# Side-chain replacements in a minibinder against a bacterial thioesterase

The target was a bacterial YbgC/FadM family acyl-CoA thioesterase: MSTPPRTAIEFRVRYAETDQMGVVYHANYLVWCEMARTELIRQRGPSYAELERDGVLLAVADVSMRFHSPARYDDPIRAESWIEEIRSRTVTFAYEILRLEDPGNAAPERLVTAQTRLIALGHDTRPRKLPPELIHALENG

The starting design was a 70-residue minibinder: MLLEFIKIEDVTLSIYLEKDEKGNYFLIAIVEKNGEGFLHIKMVTEEEIEEEFEKMLENAEKNLEELLRR

Modelled complex:
Amino acid sequence: MSTPPRTAIEFRVRYAETDQMGVVYHANYLVWCEMARTELIRQRGPSYAELERDGVLLAVADVSMRFHSPARYDDPIRAESWIEEIRSRTVTFAYEILRLEDPGNAAPERLVTAQTRLIALGHDTRPRKLPPELIHALENG
Amino acid sequence: MLLEFIKIEDVTLSIYLEKDEKGNYFLIAIVEKNGEGFLHIKMVTEEEIEEEFEKMLENAEKNLEELLRR
């Protein structure tokens, strides 16, 4: 299958994100994935805030994450997200979190791979179909 | 709330049940060895907890075996 376009964010690991040994707490990788996903949605179509005003809430229903190598304080991070699958009520995003190297060095190191499945809910918290215009925007960029 | 904990050598497997402010339940599995590992989270209804826990535990045990072989 073709490789879907990736959206990325870049930042350095903050001290508050790490434990005593300077290693990132697992929960912070979820935050990084959420930040990358939010940027992807913003670039493709209506913002997350606009979706909520229109009665569409996207809630995380499933997370699968693999930790290949830990991130540490002050590491330069690239967090990438892309659309893996769109169904009638759900969207699955995939992620890759990389530690960047200095310019001229070897390829970035893979730290984390992940997927999240989001389910569309109405304000009554019941599952609903994704709006067709959202599906179109996510599919066609 | 911790539902399961297994430690063999330097590999740990933990499964938690959590509830958010809206009343949704989440099962969370963590299997790790020295900074490598797996995390799974699944939103479940109260009625689904037992069945989904057993599925999550089976998957987590496979991940634990994989890490033990490394």

The binder's fourth strand lay along a target strand, with binder Gly37, Leu39, Ile41 and Met43 forming backbone hydrogen bonds to target Phe67, Met65, Val63 and Ala61, respectively. Target His26 and Leu30, both helical residues, flanked this pairing.

All structures and binding effects were computed, not measured. Each step modified the template, the best design so far, which was initially the starting design.

## Step 1: p.Glu36Tyr and p.Lys42Arg

Binder Glu36 grazed target Phe67 and His68, while binder Lys42 formed a salt bridge with target Asp62, near the target's like-charged Arg117. Modelling suggested that tyrosine and arginine here scarcely affected recognition, and the template was kept. The tyrosine lay against target His68, Ser69 and Pro70 without evident benefit, and the arginine preserved both the attraction and the likely repulsion.

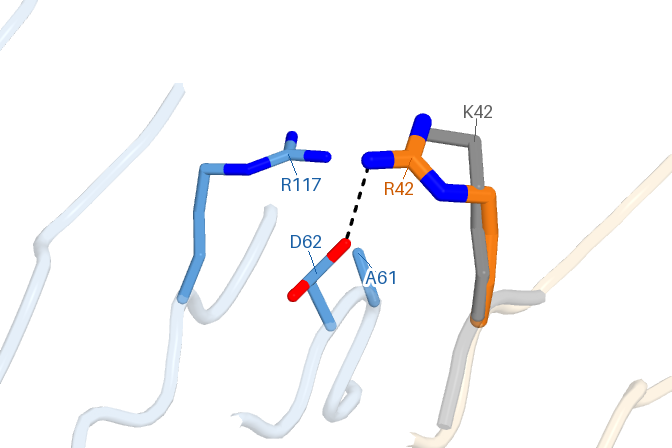
Binder p.Lys42Arg is shown with the old side chain gray, the new one orange, and target Ala61, Asp62 and Arg117 blue. Throughout, dashed lines are the polar contacts of just the one model drawn; some don't hold up in repeat predictions, and the text doesn't count them.

## Step 2: p.Gly37Trp and p.Leu39Ile

Binder Gly37 offered only backbone, whereas Leu39 nestled among target Leu30, Met65 and Phe67. Carrying both replacements, the binder was greatly impaired in predicted binding. The tryptophan reached target His26, Tyr29 and Val112, among others, but the isoleucine lost target Leu30 and Phe67. The added bulk may have disturbed a close fit.

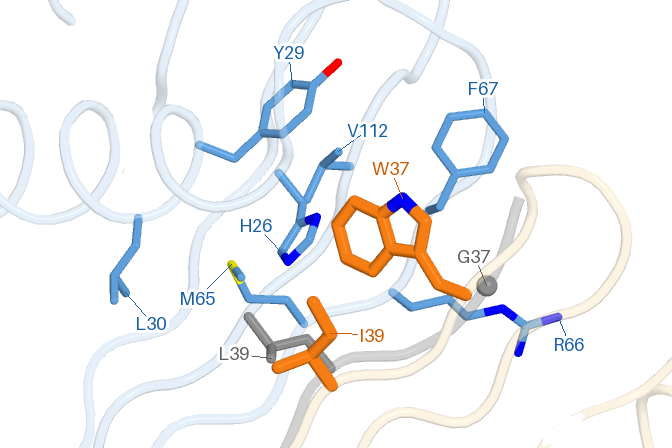
Binder p.Gly37Trp and p.Leu39Ile appear with target His26, Tyr29, Leu30, Met65 and Phe67.

## Step 3: p.Ile30Ser and p.Ile41Glu

Binder Ile30 brushed target His26, and Ile41 rested on target Val63. With both made polar, predicted affinity fell sharply. The serine made no lasting contact, while the glutamate still met target Val63, probably at the cost of drawing a charge away from water.

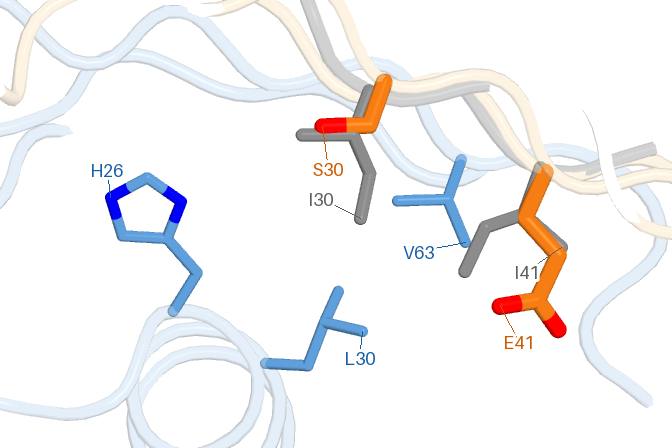
Binder p.Ile30Ser and p.Ile41Glu appear with target His26, Leu30 and Val63.

## Step 4: p.Phe38Tyr and p.Met43Ser

Binder Phe38 leaned on target Arg66, and Met43 on target Ala61. Swapping in tyrosine and serine was predicted to leave an about equally good binder, so the template stood. Both contacts survived, although binder Leu39 lost target Leu30. Position 43 seemed to depend mainly on its backbone hydrogen bond.

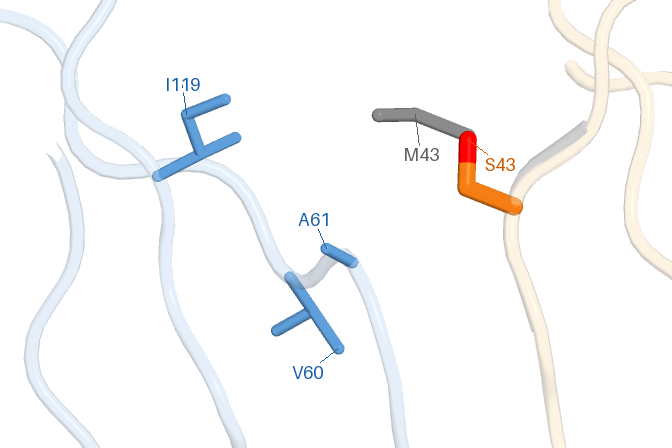
Binder p.Met43Ser appears with target Val60, Ala61 and Ile119.

## Step 5: p.Phe38Val and p.Leu39Tyr

Binder Phe38 and Leu39 together covered target Met65 through Phe67. The model suggested that valine and tyrosine severely hindered recognition. No reliable complex emerged, so contacts could not explain the result, though tyrosine may have been too large and polar for the leucine's place.

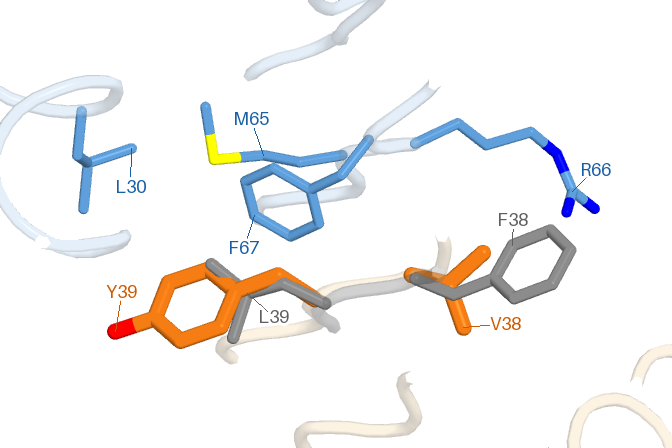
Binder p.Phe38Val and p.Leu39Tyr appear with target Leu30, Met65, Arg66 and Phe67.

## Step 6: p.Gly37Glu and p.Phe38Ile

Binder Gly37 paired with target Phe67, beside the Phe38 ring on target Arg66. With glutamate and isoleucine, predicted binding was much impaired. The isoleucine retained target Arg66, the glutamate pressed against target His26 and Phe67, and binder Leu39 lost target Leu30. Crowding at 37 or loss of the ring at 38 could have been responsible.

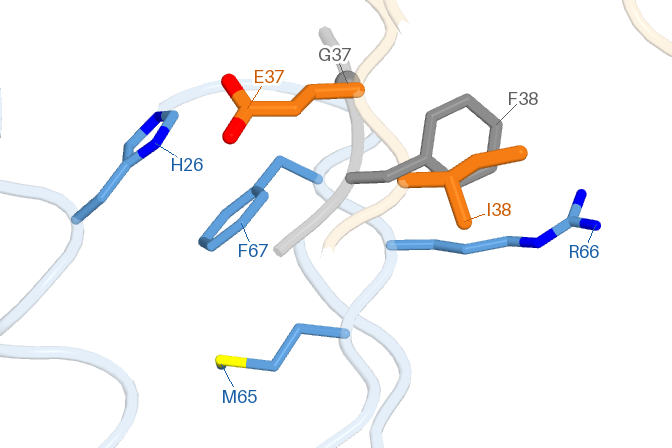
Binder p.Gly37Glu and p.Phe38Ile appear with target His26, Arg66 and Phe67.

## Step 7: p.Ile30Thr and p.Glu36Trp

Binder Ile30 lightly touched target His26, as Glu36 did target Phe67 and His68. The replacements lowered computed affinity. The tryptophan lay on target His68 and hydrogen-bonded to its backbone, but the threonine had no steady partner. Losing hydrophobic bulk at 30 may have outweighed the new contact.

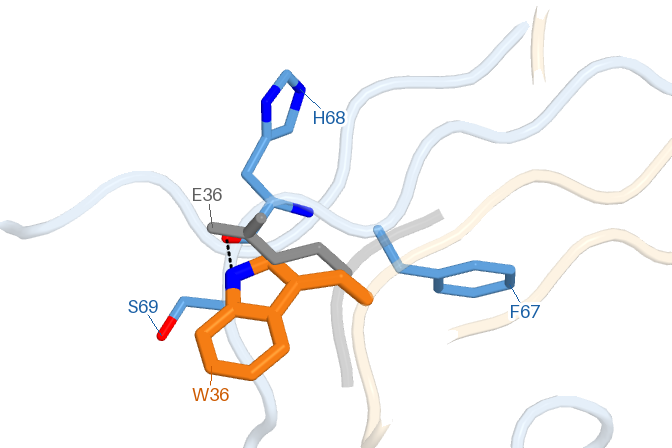
Binder p.Glu36Trp appears with target Phe67, His68 and Ser69.

## Step 8: p.Lys22Arg and p.Phe38Pro

Binder Lys22 occupied a loop without steady target contact, while Phe38 met target Arg66. Swapping in arginine and proline left a far weaker predicted binder, which could not be placed reliably. Proline was the likelier cause, since it lacks an amide hydrogen and tends to distort strands.

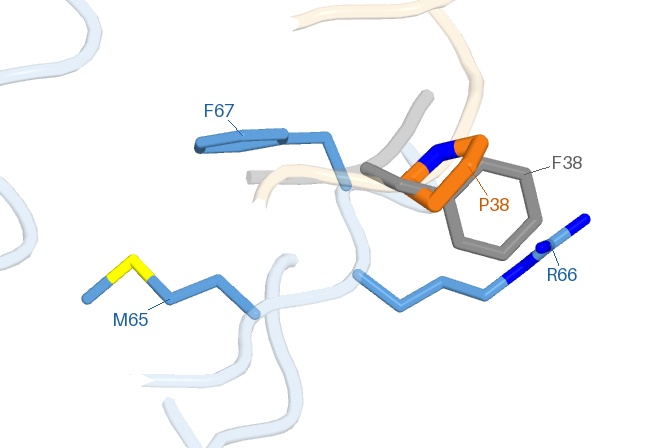
Binder p.Phe38Pro appears with target Met65, Arg66 and Phe67.

## Step 9: p.Leu39Phe and p.Glu66Asp

Binder Leu39 sat in its hydrophobic patch, and Glu66, on the binder's helix, formed a salt bridge with target Arg66. Modelling suggested that the replacements strongly hindered recognition. The phenylalanine kept target Met65 and Phe67 but missed Leu30, and the shorter aspartate lost the bridge. New hydrogen bonds from binder His40 and Asn63 apparently could not compensate.

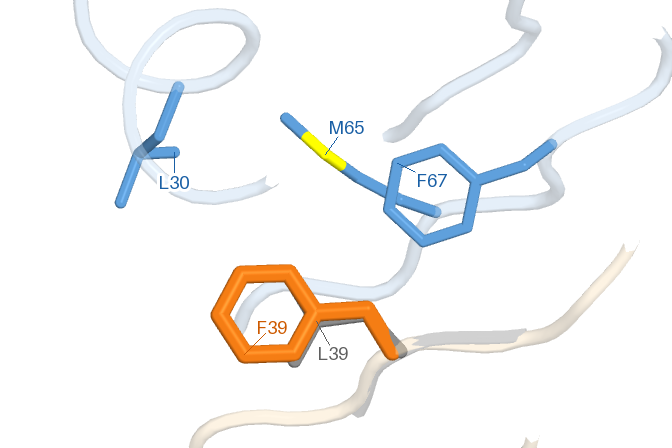
Binder p.Leu39Phe appears with target Leu30, Met65 and Phe67.

## Step 10: p.Glu32Gln and p.Gly35Asp

Binder Glu32 skimmed target His26, and the binder's loop residue Gly35 skimmed target Phe67 and Pro70. Carrying glutamine and aspartate, the design was essentially unchanged in predicted binding and was not adopted. The glutamine stayed marginal, and the aspartate settled on target Pro70, a nonpolar surface that probably offered a carboxylate little.

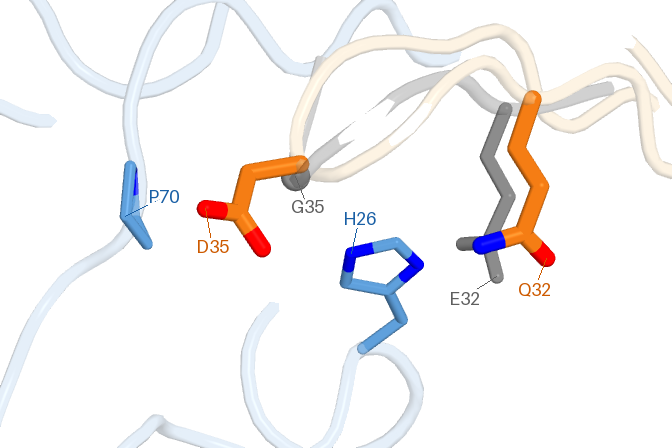
Binder p.Glu32Gln and p.Gly35Asp appear with target His26 and Pro70.

## Step 11: p.Leu39Ile and p.Ile41Phe

Binder Leu39 and Ile41 shared one face of the strand, touching target Leu30, Val63, Met65 and Phe67. Isoleucine and phenylalanine greatly lowered predicted affinity. The ring added target Val60, but the isoleucine lost packing against target Leu30 and Met65, suggesting that shape mattered as well as hydrophobicity.

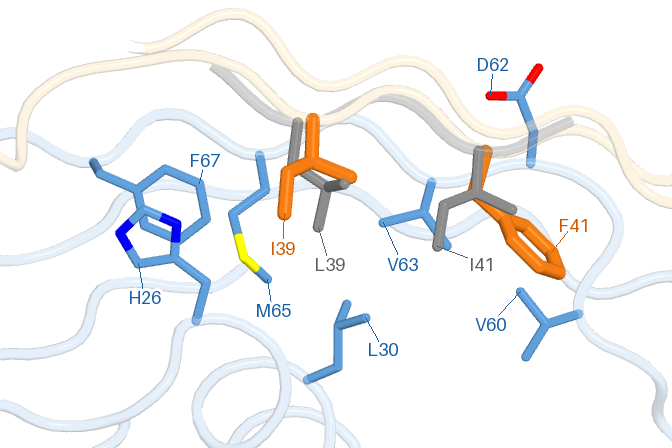
Binder p.Leu39Ile and p.Ile41Phe appear with target Leu30, Val60, Val63, Met65 and Phe67.

## Step 12: p.Asn24Ile and p.Ile30Leu

On the binder's third strand, Asn24 had no steady target contact and Ile30 only brushed target His26. Swapping in isoleucine and leucine gave a stronger predicted binder, which became the template. Binder Leu30 now rested against target His26, perhaps because leucine branches farther from the backbone. Binder Ile24 found no partner but may have stabilized the strand, so neither replacement could be credited alone.

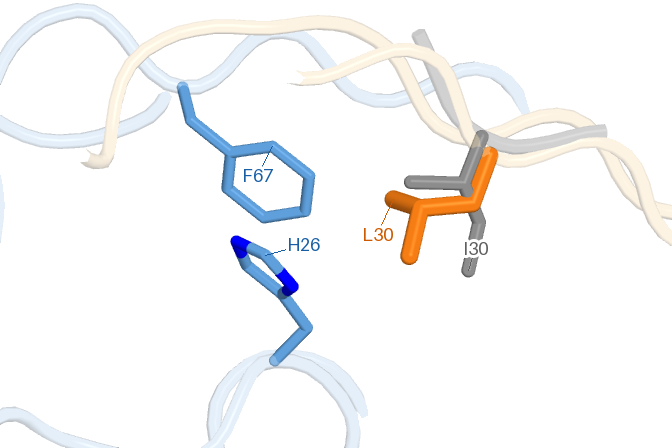
Binder p.Ile30Leu appears with target His26 and Phe67.

## Step 13: p.Gly37Trp and p.Ile41Trp

In the new template, Gly37 and Ile41 still paired with target Phe67 and Val63. The model suggested that two tryptophans greatly hindered recognition. Both made broad contacts, but binder Leu39 lost target Leu30 and Phe67, and binder Glu32 lost target His26. The rings probably gained surface at the expense of existing packing.

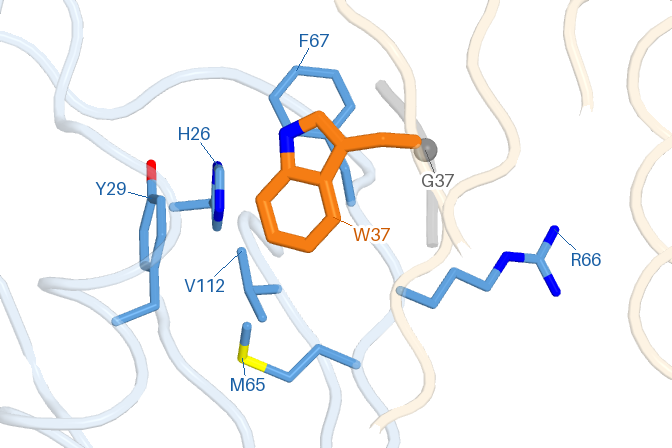
Binder p.Gly37Trp appears with target His26, Tyr29, Met65, Phe67 and Val112.

## Step 14: p.Phe26Leu and p.Lys42Ala

Binder Phe26 grazed target Val60, and Lys42 bridged to target Asp62. With leucine and alanine, the binder was impaired in computed binding. The leucine made no steady contact, and the alanine removed the salt bridge, losses that apparently exceeded any relief from repulsion by target Arg117.

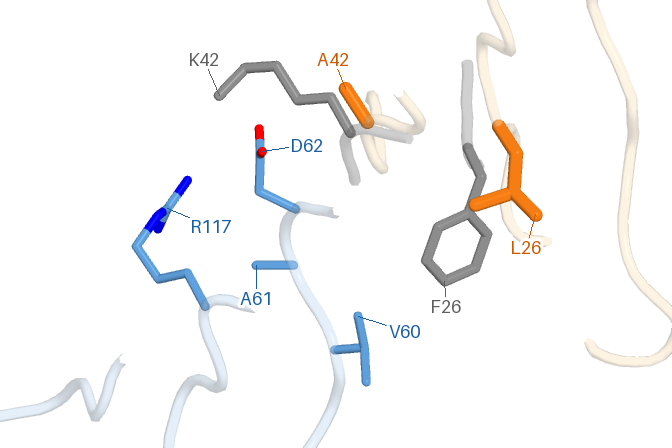
Binder p.Phe26Leu and p.Lys42Ala appear with target Val60, Asp62 and Arg117.

## Step 15: p.Ile41Arg and p.Met43Ile

Binder Ile41 and Met43 lay on target Val63 and Ala61. Arginine and isoleucine lowered predicted affinity relative to the template. Local contacts persisted, but binder Leu39 lost packing against target Leu30 and Met65, and binder Lys42 lost its salt bridge. A long, charged side chain on the hydrophobic face may have unsettled its neighbors.

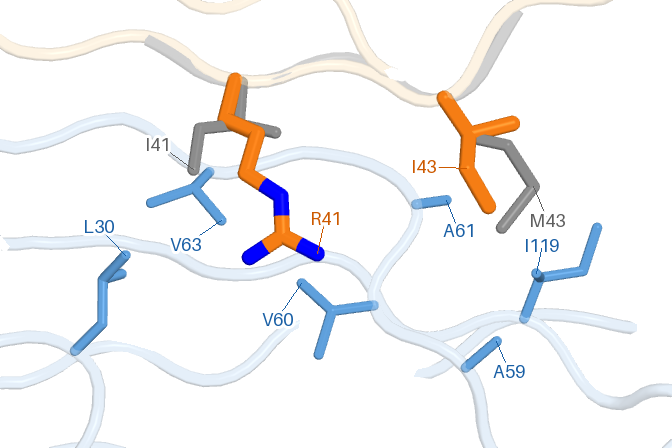
Binder p.Ile41Arg and p.Met43Ile appear with target Leu30, Ala61 and Val63.

## Step 16: p.Gly35His and p.Glu61Lys

Binder Gly35 scarcely reached target Phe67, Ser69 and Pro70, and Glu61, on the binder's helix, had no steady target contact. Swapping in histidine and lysine produced a stronger predicted binder and a new template. The histidine ring lay against target Val23 and Pro70, although binder Leu30 no longer rested on target His26. The new packing plausibly helped, but an indirect effect of binder Lys61, still out of contact, could not be excluded.

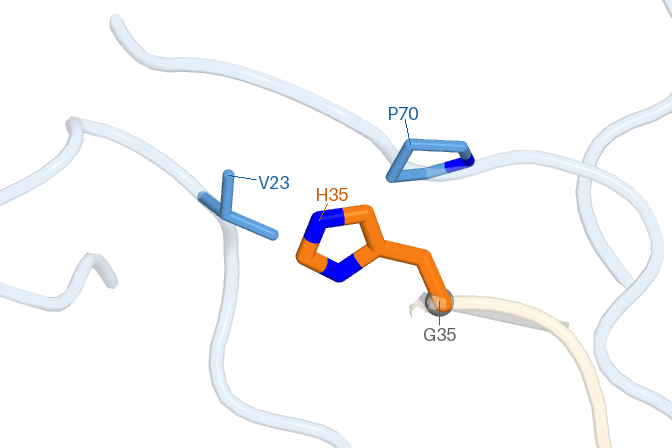
Binder p.Gly35His appears with target Val23 and Pro70.

## The resulting design and the target's preferences

The best design carried p.Asn24Ile, p.Ile30Leu, p.Gly35His and p.Glu61Lys, and had a confidently predicted interface: MLLEFIKIEDVTLSIYLEKDEKGIYFLIALVEKNHEGFLHIKMVTEEEIEEEFEKMLENAKKNLEELLRR

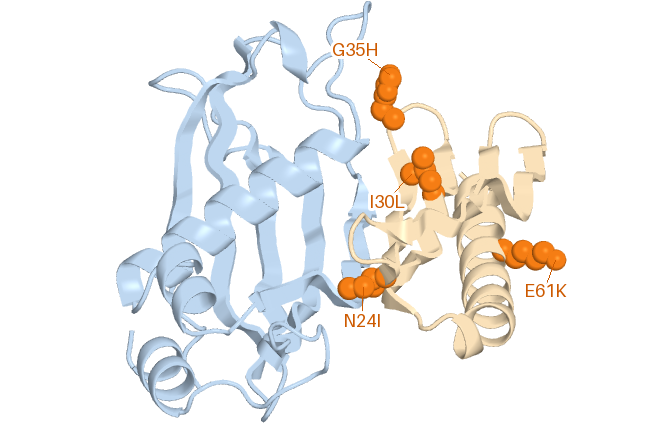
The final complex is shown with the target pale blue, the binder pale orange and the replaced side chains as orange spheres.

The predictions favored a binder strand paired with the target through positions 37, 39, 41 and 43, with glycine at 37, leucine at 39 and isoleucine at 41; position 43 tolerated serine. On the opposite face, they favored an aromatic ring at 38 and a positive charge at 42 for target Asp62, with binder Glu66 reaching target Arg66. Binder His40 hydrogen-bonded to target Ser64 but was never varied.

Predicted gains came from outside this strand, in designs with leucine at 30 and histidine at 35. The predictions disfavored bulk at 37, proline at 38, reshaping at 39, charges or aromatic rings at 41, and small polar residues at 30. Because every step paired two replacements, these single-position preferences remain inferences.